A minibinder for a dUTP diphosphatase

The target is dUTP diphosphatase from Negativicutes.

Target sequence: MRKTTKLPVVKIKVFPGGHMPVKKTKGAAAYDCYARIDGSGEDQYYDSDRGLHYIPGINGITTKTPLGFALEMPEGVHAFVLARSSMGLKTMLVCPNGVGLIDSDYRGEVCMLYRELDPDYDVPSWKQDDAIYDGDRIAQLLFNVPVELQQVDELTPTERGNGGFGSTGRTDAEGEE

Starting binder sequence: NEEIIKRKREELIKIFKQIFKLREELAKYEGDYHSPEAKRIRREIKRLKDRAKDLILELRAMR

Co-folded model of the target and the binder:
């Protein structure tokens, strides 16, 4: 009974050369998204050695990478496009807008924004190529349903209470931020 | 404008290939970050990226 509530359905159109977004684990909240780079875009180039199109990383330049799909979401359903942690750990690329909001009435191709940080920062700039190649897994797609706030005087107690993750100190190895 | 755009894009492709090669070479000095050669390679990558940035901004201004 309680688990029989029908989930909202989002329609997705995958463009030629695009990939269907995929959840990486059973419990994942977000879908991994893949770059679709076919050479048609302004910042897109061909690497003849690899036989792939790419978008270069150039300091201070924000680029827009197509993710190869468009969405039709029910009214009230929204989506966020997020950077992947591996991009921040292994490249100089950051998402300059923080998160990308996709409203339910947007029907265009979903894109990811990245900007290369200045390699003179205290960041390992030689660990990985900052270019994004066609087919690279570069973003996450997270769906959201808006809620209404209800002001109350008291909250239901829980075992965690006010403990939060901050109470675990510096020994947390997993990125929960 | 079509020929100018083509020449700028061709120069960018050459620059990108040079940067890629230099990054591969720089990786050989991972444990020797302060060596004079590693410093020289990083400076060359920076010069190339600065030139690429100028070309990209010029191309964006032309559309």
């Amino acid at each position: 009974m309680r688990k029989t509530t029908k989930l909202p359905v989002v329609k997705i159109k995958v463009f030629p050369g695009g990939h269907m977004p995929v959840k990486k684990t059973k419990g994942a909240a977000a879908y991994d998204c893949y770059a679709r780079i076919d050479g048609s875009g302004e910042d897109q180039y061909y690497d003849s050695d690899r036989g792939l199109h790419y978008i270069p990383g150039i300091n201070g330049i924000t680029t827009k990478t197509p993710l190869g799909f468009a969405l039709e979401m029910p009214e009230g359903v929204h989506a966020f496009v997020l950077a992947r942690s591996s991009m921040g750990l292994k490249t100089m690329l950051v998402c300059p807008n923080g998160v990308g909001l996709i409203d339910s009435d947007y029907r265009g191709e979903v894109c990811m924004l990245y900007r290369e940080l200045d390699p003179d920062y205290d960041v390992p700039s030689w660990k990985q190529d900052d270019a994004i190649y066609d087919g690279d897994r570069i973003a996450q797609l997270l769906f959201n349903v808006p809620v209404e706030l209800q002001q109350v005087d008291e909250l239901t107690p829980t075992e965690r209470g006010n403990g939060g993750f901050g109470s675990t100190g510096r020994t947390d190895a997993e990125g929960e931020e | 404008n079509e020929e100018i755009i083509k020449r700028k894009r061709e120069e960018l492709i050459k620059i990108f290939k040079q940067i890629f090669k230099l990054r591969e070479e720089l990786a050989k000095y991972e444990g020797d970050y302060h060596s004079p050669e590693a410093k020289r390679i990083r400076r060359e990558i920076k010069r190339l990226k600065d030139r690429a940035k100028d070309l990209i901004l010029e191309l964006r201004a032309m559309r």

All structures and binding outcomes here are predicted, not measured.

The first trial makes Arg9→Phe and Phe16→Leu in the binder's first helix. Arg9 hydrogen-bonds to the backbone of target Gln44 and rests on Tyr45, while Phe16 lies against target Tyr45, Tyr54, Pro56 and Ile58. The pair is predicted to make a far looser binder, so the starting design remains the parent. No reliable bound arrangement emerges, but losing a hydrogen bond while shrinking a hydrophobic contact is a plausible cause.

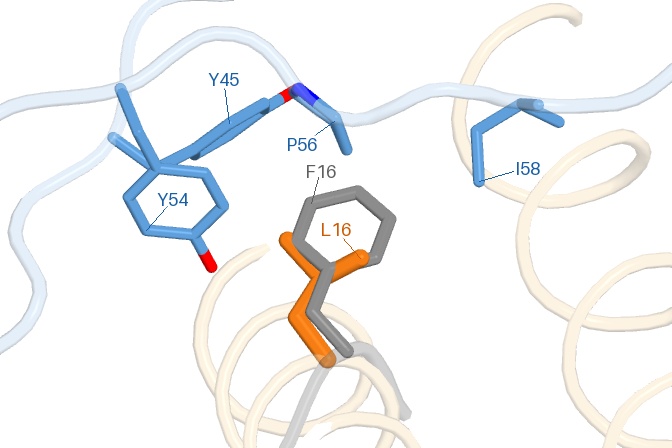
Phe16→Leu, with the old side chain gray, the new one orange, and target Tyr45, Tyr54, Pro56 and Ile58 blue. The close-ups each come from a single predicted structure, whose polar contacts are dashed; the discussion ignores those that don't recur across predictions.

The second trial makes Lys46→Met and Arg60→Glu in the second helix. Lys46 only grazes target Asp118, whereas Arg60 forms a salt bridge with target Asp43 and bonds to the Thr62 backbone. There is reason to expect weaker binding, and the parent stays. The mutant cannot be placed with confidence, though a glutamate would probably repel target Asp43.

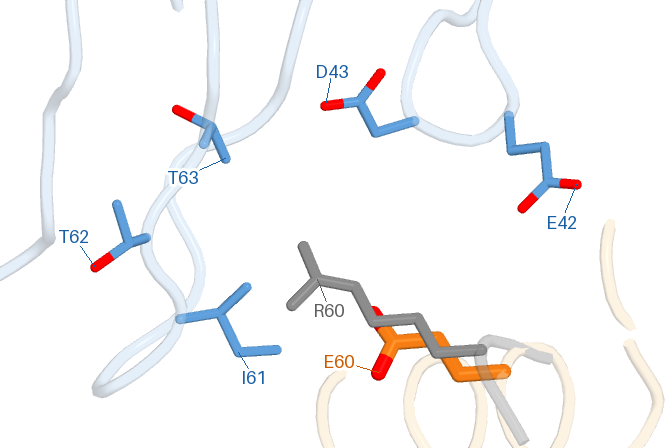
Arg60→Glu beside target Glu42, Asp43 and Thr62.

The third trial combines Arg23→Lys in the first helix with Tyr33→Pro in the connecting loop. Arg23 bonds to the backbone of target Gln128, and Tyr33 has no lasting partner. In the prediction, complex formation seems essentially unaffected, and neither mutation is kept. Lys23 pairs with target Asp130, perhaps trading one polar contact for another of similar worth, while Pro33 stays unengaged.

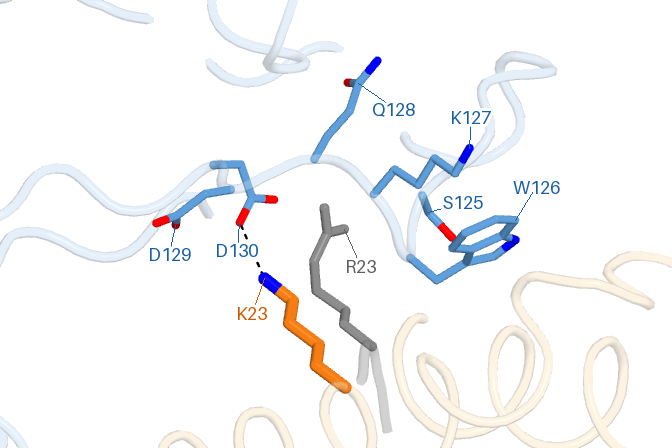
Arg23→Lys beside target Gln128 and Asp130.

The fourth trial makes Ile13→Asn in the first helix and Glu30→Lys in the loop. Ile13 rests on target Tyr45, and Glu30 brushes target Trp126. At first look, the mutations seem to help predicted binding, and this design becomes the parent. Asn13 hydrogen-bonds to target Tyr54 and the Tyr46 backbone, while Lys30 finds no regular partner. Binder Lys17, Tyr33 and Lys46 gain contacts with target Asp49, Pro124 and Tyr121, respectively, although binder Ala52 leaves target Ile58. An amide can both donate and accept hydrogen bonds, which probably suits these target strands, but its contribution is not isolated.

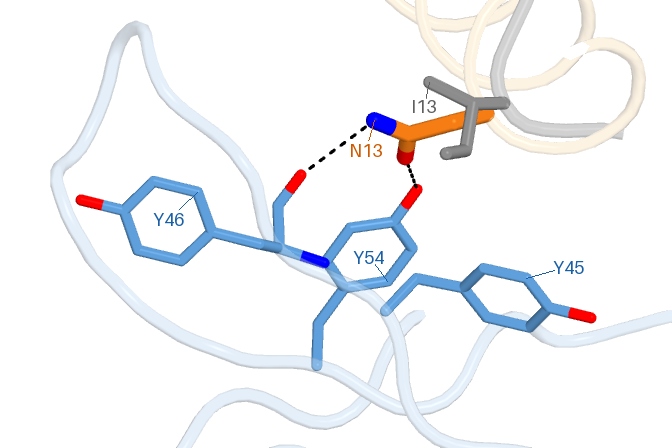
Ile13→Asn beside target Tyr45, Tyr46 and Tyr54.

The fifth trial makes Glu24→Asp and Lys53→Ala, one in each helix. Glu24 holds no target residue, but Lys53 lies along target Ile58 and Ile61 and bonds to the Asn59 backbone. As modelled, the pair seems to disfavor complex formation, and it is dropped. Ala53 retains only target Ile61, Asp24 remains free, and binder Asn13 and Lys17 lose their polar contacts. Lysine's long hydrocarbon stem and polar tip may both help seat the binder.

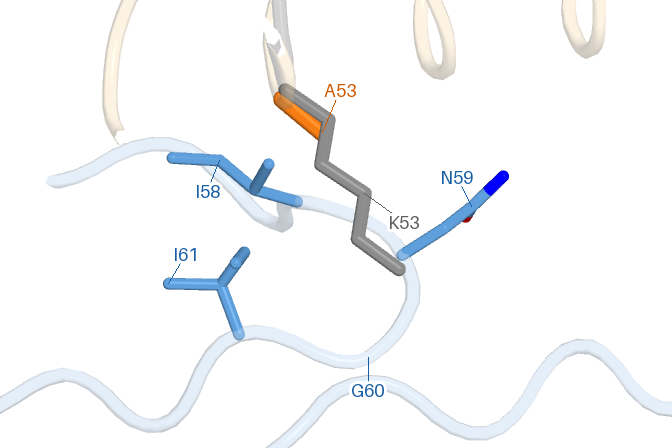
Lys53→Ala beside target Ile58, Asn59 and Ile61.

The sixth trial makes Arg9→His and, in the second helix, Arg42→Val. Arg9 rests on target Tyr45 and bonds to the Glu42 and Gln44 backbone; Arg42 lies against target Tyr121 and bonds to its backbone. The resulting binder is predicted to grip less firmly, so the parent stands. His9 and Val42 merely skim target Tyr45 and Asp122, respectively. Binder Asn13 loses its hydrogen bonds, and Lys46 leaves target Tyr121. The shorter side chains probably cannot reach the target backbone.

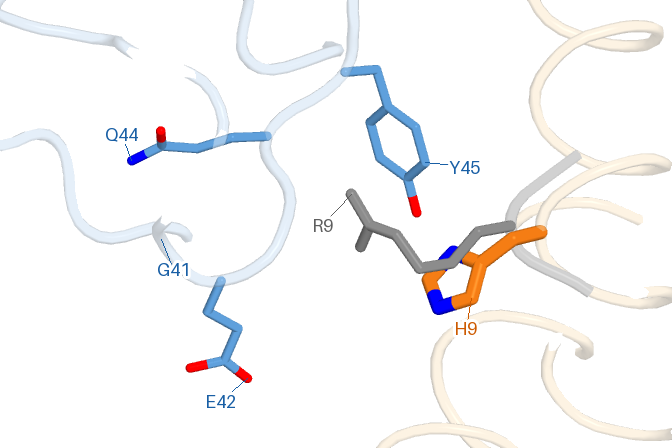
Arg9→His beside target Glu42, Gln44 and Tyr45.

The seventh trial makes Lys17→Tyr and Leu57→Phe, one in each helix. Lys17 pairs with target Asp49, and Leu57 touches target Ile61. By prediction, this likely makes a looser binder, and the parent is retained. Phe57 still meets target Ile61, but Tyr17 hardly reaches Asp49. Although binder Lys46 gains target Asp120, Arg9 slips off target Tyr45 and binder Asn13 loses its hydrogen bonds. Both the missing charge and the added bulk could contribute.

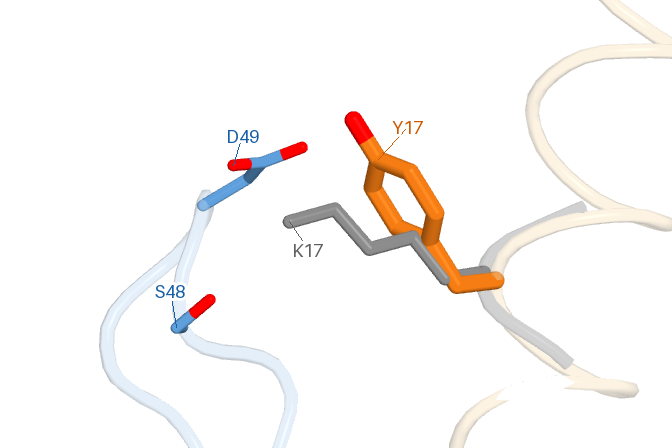
Lys17→Tyr beside target Ser48 and Asp49.

The eighth trial makes Leu26→Ala in the first helix together with Arg42→Leu. Leu26 touches target Ser125, and Arg42 holds target Tyr121. Binding is expected to be neither stronger nor weaker, and the parent stays. Ala26, Leu42 and Tyr33 now all meet target Trp126, and Leu42 also lies against target Tyr121. New nonpolar contact may offset the lost backbone hydrogen bond.

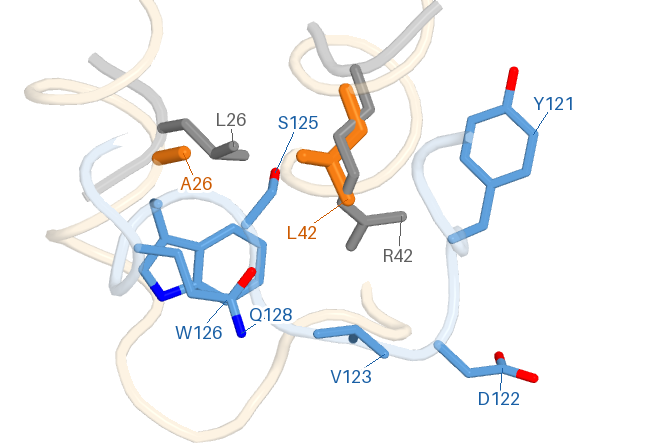
Arg42→Leu and Leu26→Ala beside target Tyr121, Ser125 and Trp126.

The ninth trial joins Leu12→Ala in the first helix with Tyr33→Pro. Leu12 touches target Tyr45, and Tyr33 in this parent lies against target Asp122 and Pro124. Together the mutations are predicted to favor binding, giving a new parent. Ala12 still meets target Tyr45, while Pro33 makes no persistent contact. Binder Lys17 gains a hydrogen bond to target Ser48, and binder Lys49 leaves target Ile58. These contacts do not clearly explain the gain, though a smaller residue 12 might let the helix settle closer.

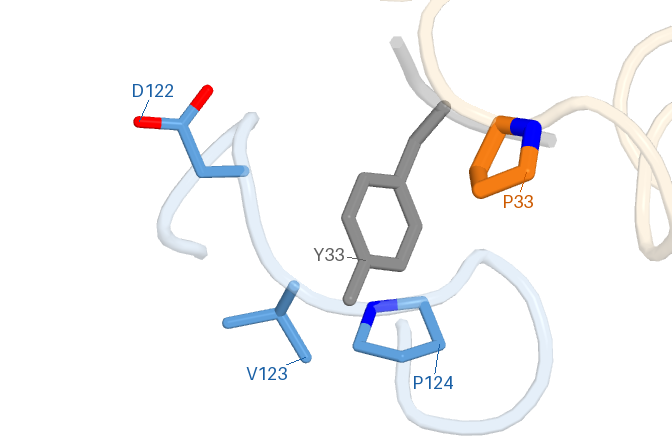
Tyr33→Pro beside target Asp122, Val123 and Pro124.

The tenth trial makes Lys17→Gln and Lys21→Arg, a helical turn apart. Lys17 bonds to target Ser48 and pairs with Asp49, which binder Lys21 scarcely reaches. On a quick reading, the pair seems to help computed binding, and it passes into the parent. Gln17 lies against target Asp47 and hydrogen-bonds to Tyr54, while Arg21 takes over the salt bridge to target Asp49. The likely benefit is a division of labor that preserves the charge pair and further engages the tyrosine.

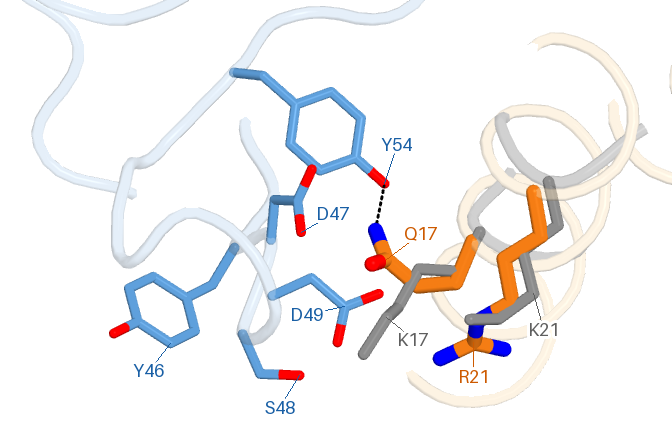
Lys17→Gln and Lys21→Arg beside target Asp47, Asp49 and Tyr54.

The eleventh trial makes two reversions, Gln17→Lys and Pro33→Tyr. Gln17 engages target Asp47 and Tyr54, and Pro33 now touches target Pro124. Relative to the parent, the pair seems to disfavor the modelled complex, and it is set aside. Lys17 returns to target Ser48 and Asp49, and Tyr33 meets target Asp122. Binder His34 and Arg42 leave target Pro124, and Lys46 leaves target Tyr121. The cost may lie in the lost bond to target Tyr54, a poorer fit against the target loop, or both.

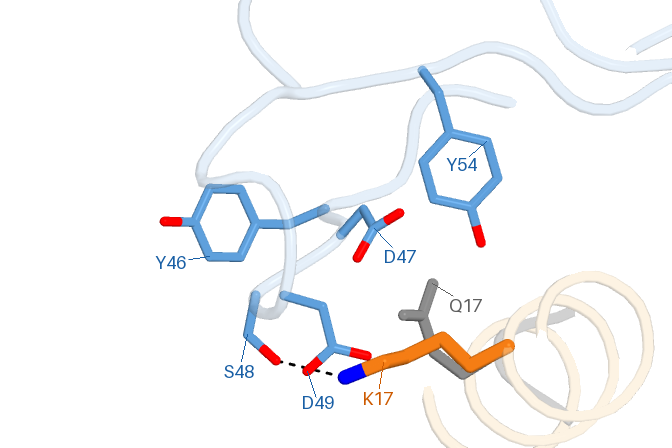
Gln17→Lys beside target Asp47, Ser48, Asp49 and Tyr54.

The twelfth trial makes Ala12→Ser and Gln17→Ser. Ala12 sits on target Tyr45, and Gln17 spans target Asp47 and Tyr54. There is reason to expect much weaker binding, so the parent is unchanged. Ser12 keeps its contact, but Ser17 has none that lasts. Arg9 also leaves target Tyr45, and binder His34 and Arg42 leave target Pro124. Serine is probably too short at position 17, and its hydroxyl may be less suitable than a methyl at position 12.

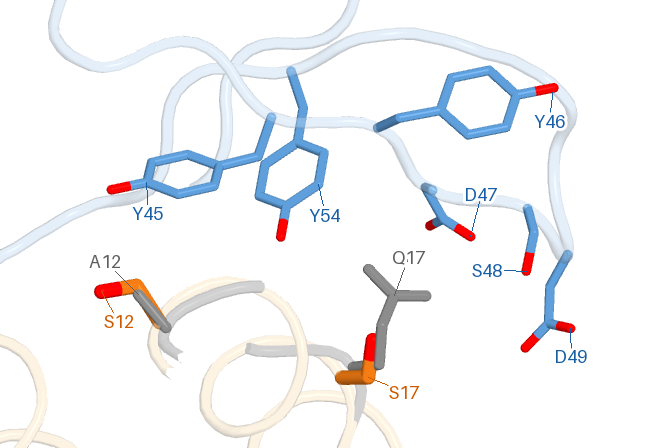
Gln17→Ser and Ala12→Ser beside target Tyr45, Asp47 and Tyr54.

The thirteenth trial makes Lys49→Arg and Arg60→Ser in the second helix. Lys49 pairs with target Glu116, while Arg60 bridges target Glu42 and Asp43 and bonds to the Thr62 backbone. These interface mutations are predicted to disfavor binding and are not kept. Arg49 retains target Glu116 and adds Tyr121, but Ser60 is disengaged, and binder Ala12, His34 and Arg42 lose contacts. The loss of arginine beside an acidic patch probably outweighs any gain, consistent with the second trial.

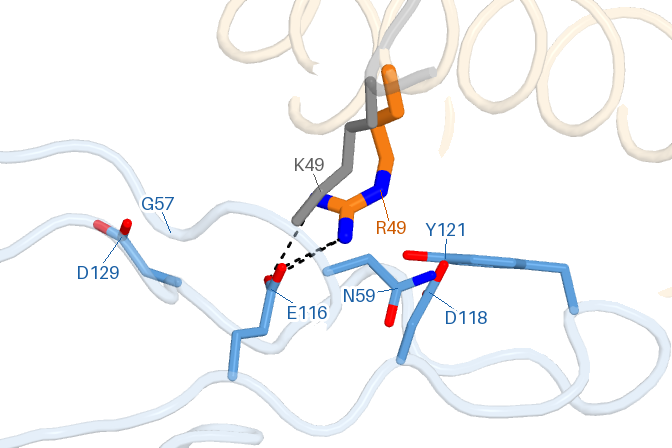
Lys49→Arg beside target Glu116 and Tyr121.

The fourteenth trial makes Asn13→Gln and Gln17→Ala. Both old residues hydrogen-bond to target Tyr54; Asn13 also engages target Tyr45 and Tyr46, and Gln17 touches target Asp47. The resulting binder is predicted to grip far less firmly, and the parent stays. Gln13 keeps target Tyr45 and the Tyr46 backbone, Ala17 has no stable partner, and Arg9 leaves target Tyr45. Neither new residue bonds to target Tyr54, suggesting that its hydroxyl is an important anchor.

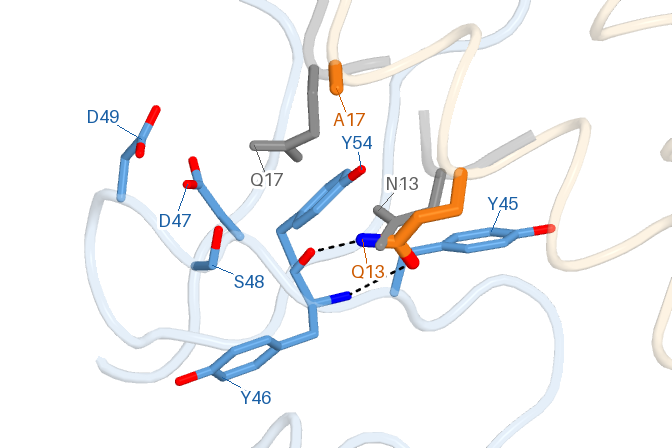
Asn13→Gln and Gln17→Ala beside target Tyr45, Tyr46, Asp47 and Tyr54.

The fifteenth trial makes Lys49→Glu and Lys53→Arg. Lys49 pairs with target Glu116, and Lys53 engages target Ile58, Ile61 and the Asn59 backbone. In the prediction, the pair seems to disfavor complex formation, and it is discarded. Glu49 loses the salt bridge, Arg53 keeps target Ile58 and Asn59 but not Ile61, and binder His34 leaves target Pro124. Charge reversal opposite target Glu116 is a likely cause, though the mutations are not separated.

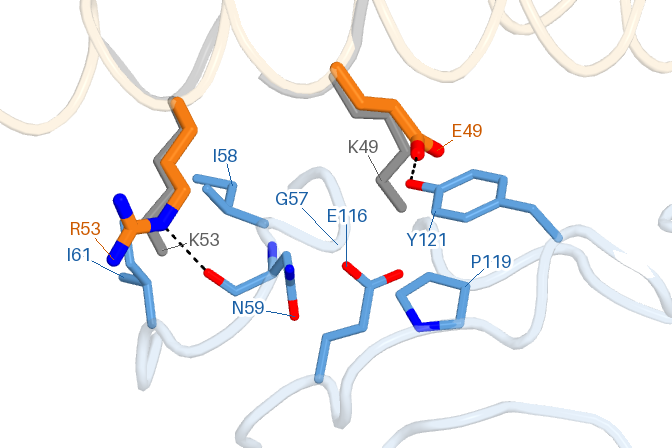
Lys53→Arg and Lys49→Glu beside target Ile58, Asn59, Ile61 and Glu116.

The sixteenth trial makes Phe20→Met and Arg21→Ser in the first helix. Phe20 rests on target Tyr54 and Ala131, and Arg21 pairs with target Asp49. As computed, this likely makes a looser binder, and the parent stands. Met20 touches target Tyr54 and Tyr133, Ser21 finds no partner, and binder Gln17, Pro33 and His34 lose packing contacts. Removing the salt bridge, the rigid ring or both could account for the result.

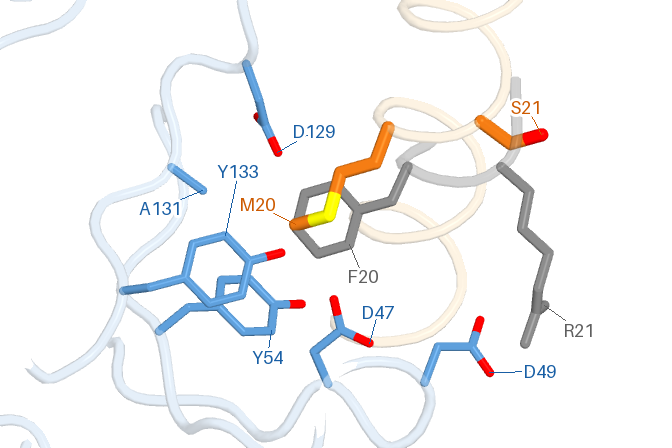
Phe20→Met and Arg21→Ser beside target Asp49, Tyr54, Ala131 and Tyr133.

The best design overall comes from the tenth trial and carries Leu12→Ala, Ile13→Asn, Lys17→Gln, Lys21→Arg, Glu30→Lys and Tyr33→Pro. It is predicted to bind far better than the starting design, with a confidently modelled interface.

Final binder sequence: NEEIIKRKREEANKIFQQIFRLREELAKYKGDPHSPEAKRIRREIKRLKDRAKDLILELRAMR

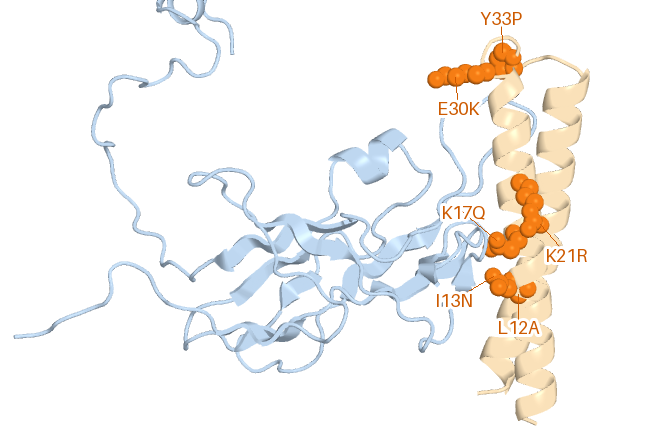
The final complex, with the target pale blue, the binder pale orange and the side chains that differ from the start as orange spheres.

The predictions favor a binder whose first helix surrounds target Tyr45 and Tyr54. The preferred set is arginine at 9 to reach the target backbone, a small alanine at 12, phenylalanines at 16 and 20 for hydrophobic contact, and asparagine at 13 and glutamine at 17 to hydrogen-bond to target Tyr54. Positive side chains face the target's acids: binder Arg21 meets Asp49, binder Lys49 meets Glu116, and binder Arg60 meets Glu42 and Asp43. Binder Lys53, Ile56 and Leu57 supply hydrocarbon surface for target Ile58 and Ile61, while binder Pro33, His34 and Arg42 gather around target Pro124.

The predictions argue against removing or reversing those charge pairs, shortening residues 9, 17 or 53, and giving up the phenylalanines or the bonds to target Tyr54. Because every trial changes two residues, each single-position preference remains an inference.